The target was a tellurite resistance TerB family protein from Hyphomicrobiales.

Target sequence: MSALQDGLIWTMVLASAADRDLSPAEVDTMRDLVEHLPVFRGFKADRLPTVTEACATALVADGGLDKVTAFIRKTVPKRFGETAYALACDLIASEGQVRDTEIGVLDLLAELFDIDSLTCAALETAARARYAKP

Starting nanobody (both chains numbered sequentially): QVQLQESGGGLVQAGGSLRLSCAVSGSTLGILIMDWYRQAPGKQRELVASLVLGRFTNYADSVKGRFTITRDNAKNTVYLQMNSLKPEDTAVYYCHAYQVLYRSGRPSENYWGQGTQVTVSS

Predicted starting complex, target first:
Amino acid sequence: MSALQDGLIWTMVLASAADRDLSPAEVDTMRDLVEHLPVFRGFKADRLPTVTEACATALVADGGLDKVTAFIRKTVPKRFGETAYALACDLIASEGQVRDTEIGVLDLLAELFDIDSLTCAALETAARARYAKP
Amino acid sequence: QVQLQESGGGLVQAGGSLRLSCAVSGSTLGILIMDWYRQAPGKQRELVASLVLGRFTNYADSVKGRFTITRDNAKNTVYLQMNSLKPEDTAVYYCHAYQVLYRSGRPSENYWGQGTQVTVSS
Repeated sequence: MSALQDGLIWTMVLASAADRDLSPAEVDTMRDLVEHLPVFRGFKADRLPTVTEACATALVADGGLDKVTAFIRKTVPKRFGETAYALACDLIASEGQVRDTEIGVLDLLAELFDIDSLTCAALETAARARYAKP
Repeated sequence: QVQLQESGGGLVQAGGSLRLSCAVSGSTLGILIMDWYRQAPGKQRELVASLVLGRFTNYADSVKGRFTITRDNAKNTVYLQMNSLKPEDTAVYYCHAYQVLYRSGRPSENYWGQGTQVTVSS
């Protein structure tokens, strides 16, 4: 259970638009998701900085993207692949502007979990709808 | 299709500086990694600097503190600023890109430039 939660948090770090350090706004978004979604039941939100820092550290190592995707594959079962994708969409939608690298992260996750294009489009649309600003 | 064109190589004296450019043409969508590699005569190609997800940088120990990888999104160009150059930095430098476009039904691809020669004289 905690391994799954860590893998989902690493997924959100990949989708983040922040520089090397996660921005306070991105930490707030991740905290909101962790505190309210059923998949994170039992996760102590004060662990969030430690888990996100572990991902950031892995990303800057040689072969870091491969290491991070291997961790996500190992910790997130295929039945939670759509959950991982949806969380990435939430992070991207909450930021307001989408960068080419964030689009590439969605492609990477779709490949990792073999998620069909209709499902990907549905999850992307739902996230944009939920994070639409007045 | 992605094409990579390096420029900025040349002959420089030890202690000098050069800035390599890698112009990216075609679609940049889905490019997750931009790297600089180098290959000296008789040696294997080695990673010099990596820019992951447009923000996470990694450097070979031999160049850390002297080289900086950056990207200008407006120009679709990646740079390698090389300071305090040493004769050991003499090599052909290659730009590399890793692209994922799974949702478009296309395989992940690795792209390489043709390389640019850097020669550092003592």

All structures and binding changes described here were computational predictions, not laboratory measurements.

Round 1 introduced R55S into CDR2. Arg55 had hydrogen-bonded to the backbone of target Val13, Ser16 and Ala18, but lay near target Arg99. The variant was predicted to bind better and became the running best. Ser55 hydrogen-bonded to the backbone of target loop residues Asp19 and Arg20, probably keeping a polar anchor while relieving repulsion between like charges.

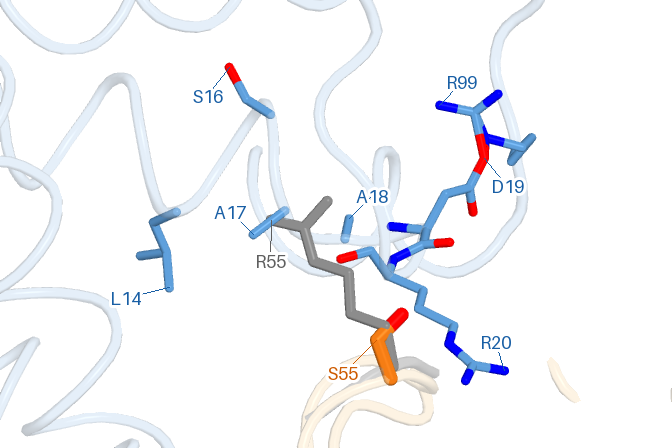
R55S beside target Ser16 to Arg20 and Arg99, with the old side chain gray, the new one orange and target residues blue. Here and below, any dashes link polar atoms that lie close in one sampled model; the text goes by what most predictions agree on, which may be fewer bonds.

Round 2 combined L53E/N58E in CDR2, where Leu53 had contacted target Leu59 and Thr101, and Asn58 had touched target Val60. The pair ranked far worse, and no reliable complex could be modelled. Carboxylates probably suited this largely nonpolar surface poorly, although neither mutation was tested alone.

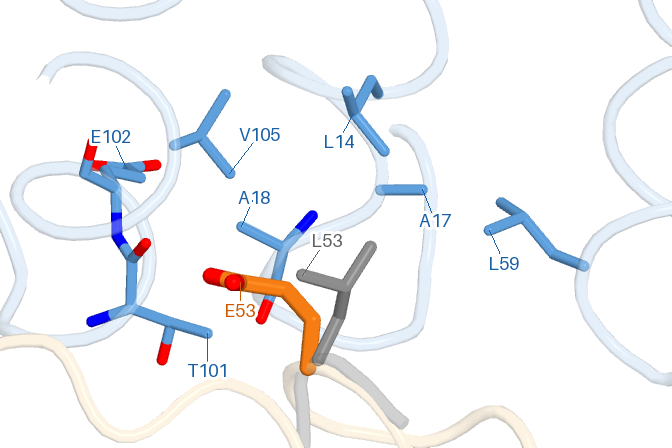
L53E, overlaid on the earlier pose, near target Leu14, Leu59 and Thr101.

Round 3 tested F56S/R103H. Phe56 in CDR2 had covered target Ala17, Ala56, Leu59 and Val60, while Arg103 in CDR3 had formed salt bridges with target Asp107 and Glu124. Predicted affinity decreased sharply. Ser56 only grazed the hydrophobic patch, and His103 lay by target Ala110, Asp116 and Cys120 without the salt bridges. Either loss could have been responsible.

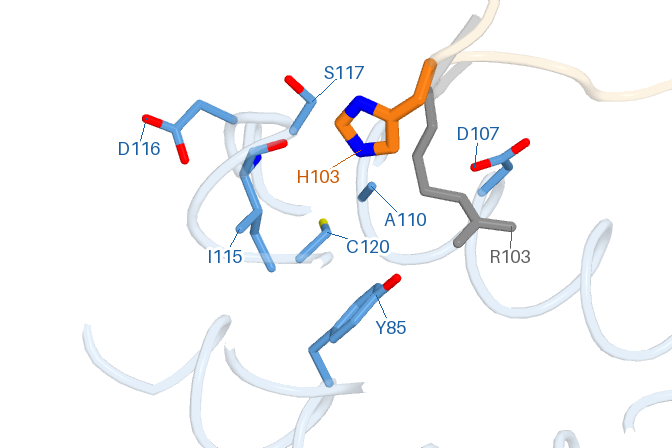
R103H among target Asp107, Ala110, Ile115, Asp116 and Cys120.

In round 4, L29T/F56Y replaced Leu29 of CDR1, which had rested against target Asp100 and Ile103, and the same Phe56. This combination ranked better and was carried forward. Thr29 still touched target Ile103, and Tyr56 retained the contacts with target Ala56, Leu59 and Val60 while reaching Arg20. Binder Gly30 also gained a backbone-to-backbone hydrogen bond with target Asp100. A closer fit of CDR1 may have helped, but the two contributions could not be separated.

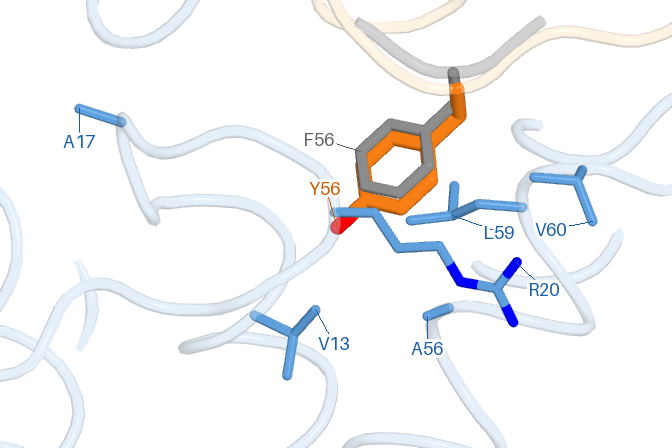
F56Y beside target Arg20, Ala56, Leu59 and Val60.

Round 5 made G30T, at the CDR1 glycine that had bonded to the backbone of target Asp100. The mutation was predicted to be strongly deleterious. Thr30 lay against target Ile103 and Gly104, and both it and binder Thr28 lacked the earlier hydrogen bonds to target Asp100. The added side chain apparently displaced the loop.

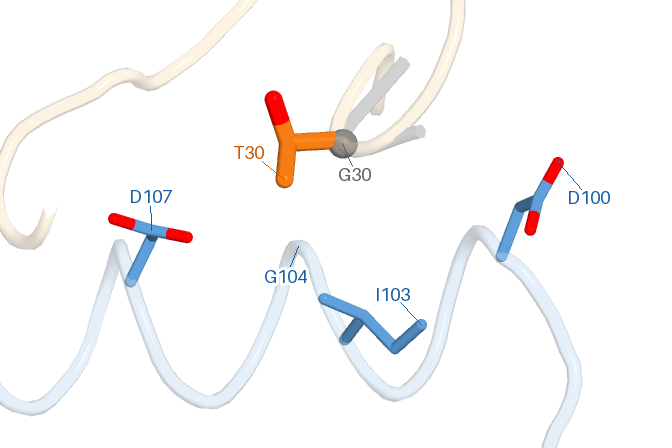
G30T near target Asp100, Ile103 and Gly104.

Round 6 replaced the same backbone-bonded glycine through G30E. This variant was predicted to bind much worse. Glu30 kept a hydrogen bond from its backbone to target Asp100, but approached the like charge of target Asp107, and binder Thr28 again lost its bond. Together, the two substitutions suggested little room for a side chain, with repulsion an added cost for glutamate.

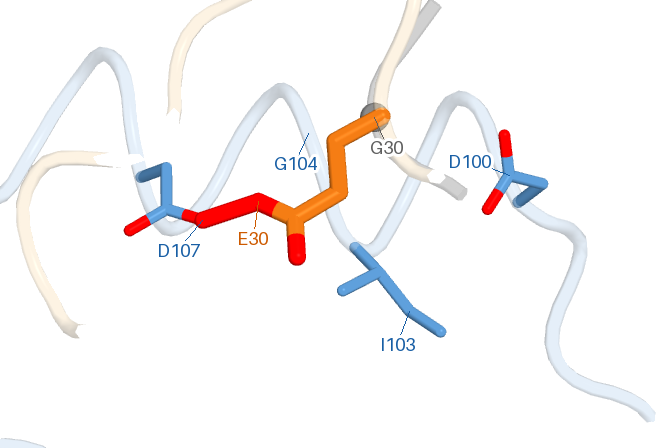
G30E near target Asp100, Ile103, Gly104 and Asp107.

In round 7, Y102R changed a CDR3 tyrosine that had lain along target Asp107, Ala110 and Glu111 and hydrogen-bonded to Asp114. Predicted affinity increased, making this the running best. Arg102 preserved the packing, formed a salt bridge with target Asp114 and bonded to the backbone of target Ile115. Its long, positively charged side chain probably complemented this acidic surface better.

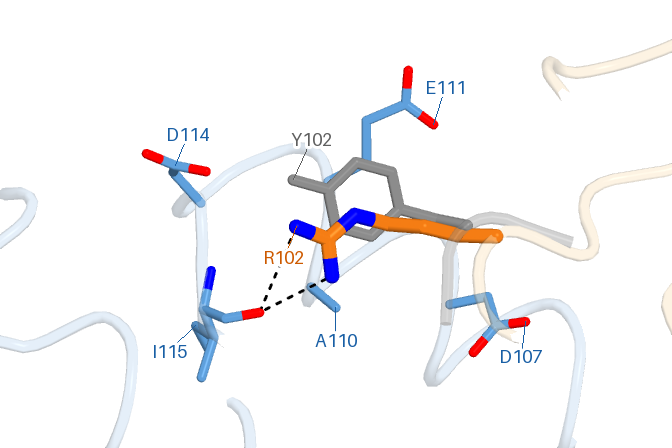
Y102R alongside target Asp107, Ala110, Glu111, Asp114 and Ile115.

Round 8 applied R103D to the neighboring arginine, which had touched target Ile103 and paired with target Asp107 and Glu124. The charge reversal was predicted to weaken binding greatly. Asp103 of the binder made no persistent contact, as would be expected of a short acidic side chain facing acidic partners.

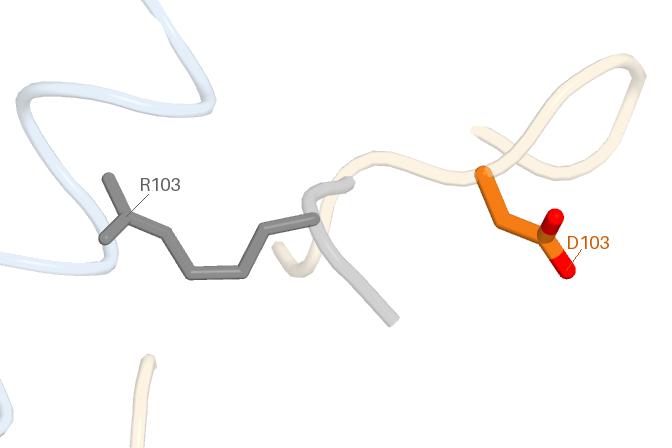
R103D, with the earlier binder overlaid on the new pose and no target residue near enough to be drawn.

Round 9 tested Y56T, at the CDR2 ring that had spanned target Ala17, Ala56, Leu59 and Val60. The variant ranked far below the running best. Thr56 reached only target Val60. Like serine earlier, it seemed too small to cover a patch that phenylalanine and tyrosine both filled.

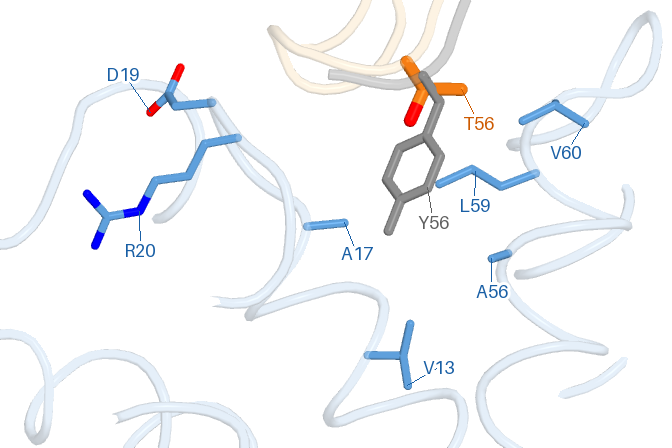
Y56T near target Ala17, Ala56, Leu59 and Val60.

In round 10, Y98E altered a CDR3 residue that had only brushed target Leu65. A large decrease in predicted affinity followed. Glu98 had no stable target contact, and binder Arg102 lost its salt bridge to target Asp114. The tyrosine's own contact hardly explained this; it may have supported the shape of CDR3, or the added negative charge may have been unfavorable near an acidic target.

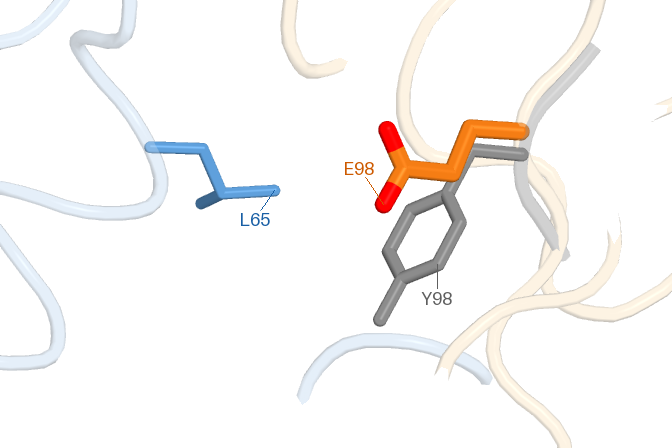
Y98E near target Leu65.

Round 11 introduced L32F into CDR1. Leu32 had nestled among target Leu65, Thr101, Gly104, Val105 and Leu108. The mutation was predicted to be highly deleterious, and the binder could not be placed with confidence. The rigid ring was probably too bulky for this pocket.

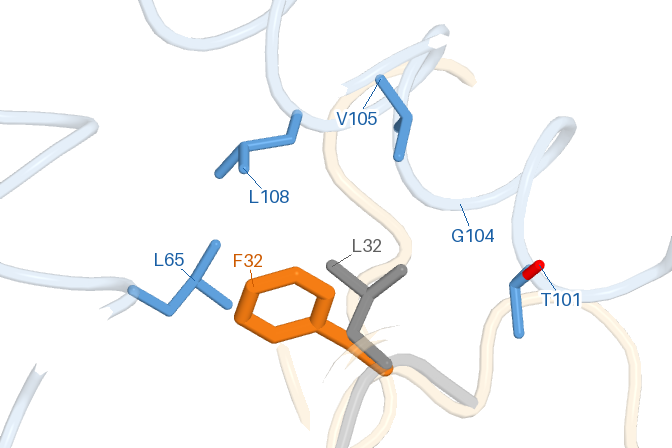
L32F, overlaid on the earlier pose, among target Leu65, Thr101, Gly104, Val105 and Leu108.

Round 12 tried L32V at the same enclosed leucine. This variant was predicted to bind far worse than the running best. Val32 touched only target Gly104 and Leu108, and binder Gly30 lost its backbone bond. With larger and smaller residues both disfavored, the pocket appeared to select for shape as well as hydrophobicity.

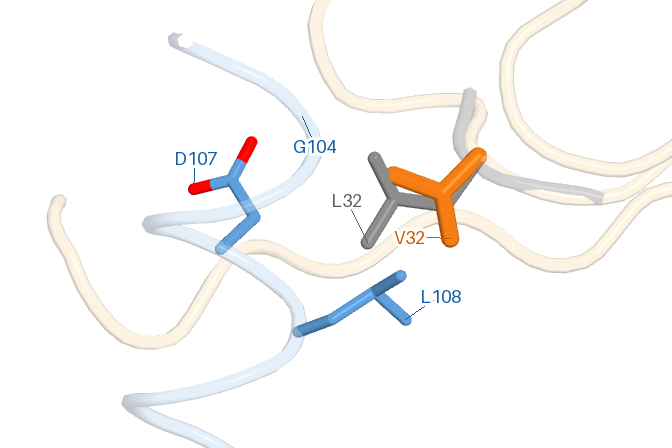
L32V near target Gly104 and Leu108, with the earlier binder overlaid on the new pose.

In round 13, T28D replaced the CDR1 threonine that had hydrogen-bonded to target Asp100. Predicted affinity fell steeply. Asp28 sat close to that carboxylate without bonding to it, probably turning an attraction into a repulsion.

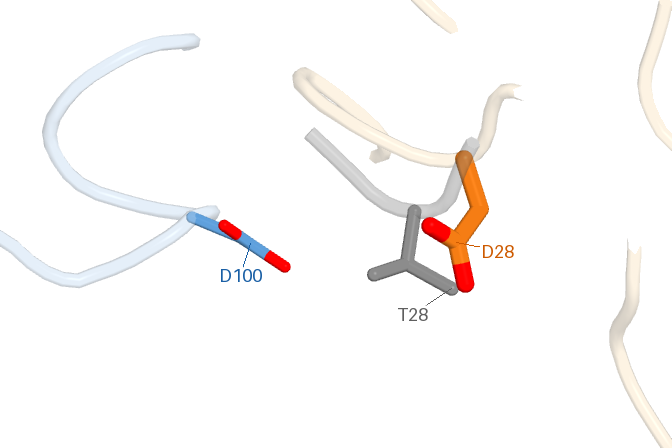
T28D beside target Asp100.

Round 14 tested R103H alone, at the arginine that had bridged target Asp107 and Glu124. It ranked far worse. His103 made only a marginal contact with target Glu111. Binder Arg102 took over both salt bridges, but this did not compensate, suggesting that position 103 needed arginine's reach and positive charge.

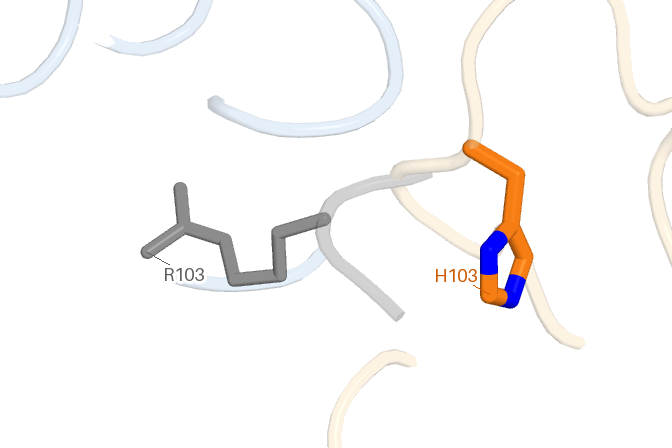
R103H, with the earlier binder overlaid on the new pose and no target residue within drawing distance.

Round 15 combined L53T/Y98F. Leu53 had contacted target Leu14, Ala17 and Leu59, and Tyr98 had lightly touched target Leu65. The pair was predicted to weaken binding substantially. Thr53 only skimmed target Leu14, Ala17 and Thr101, and Phe98 made no lasting contact. Lost hydrophobic packing was a plausible cause, though a role for the tyrosine hydroxyl could not be excluded.

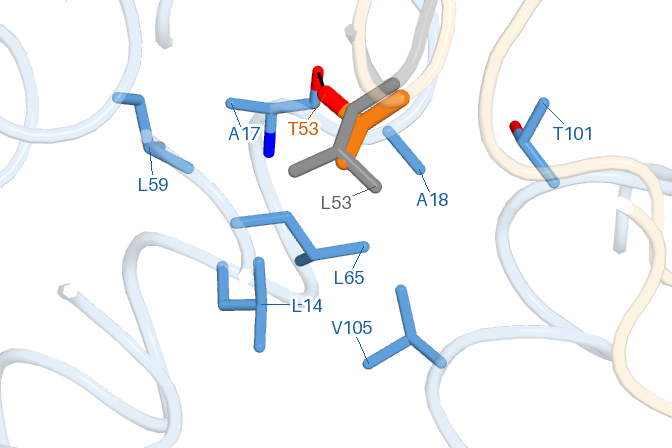
L53T near target Leu14, Ala17, Leu59 and Thr101.

The best design overall was that of round 7, carrying L29T/R55S/F56Y/Y102R. It was predicted to bind far better than the starting nanobody, with a confidently modelled interface.

Final sequence: QVQLQESGGGLVQAGGSLRLSCAVSGSTTGILIMDWYRQAPGKQRELVASLVLGSYTNYADSVKGRFTITRDNAKNTVYLQMNSLKPEDTAVYYCHAYQVLRRSGRPSENYWGQGTQVTVSS

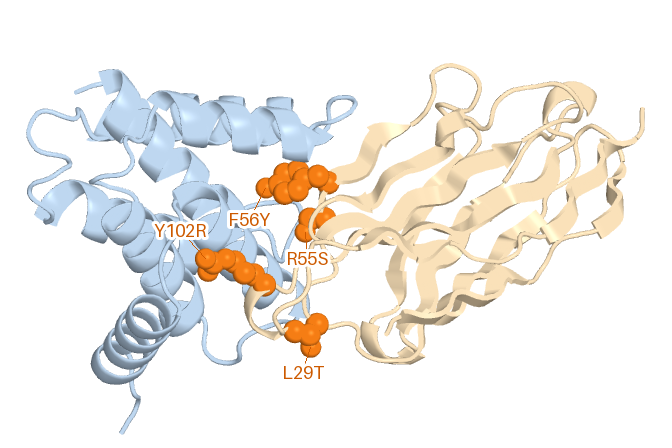
The final complex, with the target pale blue, the binder pale orange and side chains differing from the start as orange spheres.

Overall, the predictions favored a binder that filled the target's hydrophobic sites closely and met its acidic helix with positive charge. In CDR1, this meant Thr28, Thr29 and Gly30 hydrogen-bonding to target Asp100, and Leu32 in the pocket between target Leu65 and Leu108. In CDR2, it meant nonpolar Leu53 against target Leu14 and Leu59, small polar Ser55 at the loop backbone around target Asp19, and an aromatic residue at 56 over target Leu59 and Val60. In CDR3, Arg102 and Arg103 were preferred opposite target Asp107, Asp114 and Glu124, with Tyr98 retained. The predictions argued against adding a side chain at binder position 30, resizing Leu32, shrinking residue 56, replacing Arg103, or introducing acidic residues, which ranked far worse in every variant that contained them.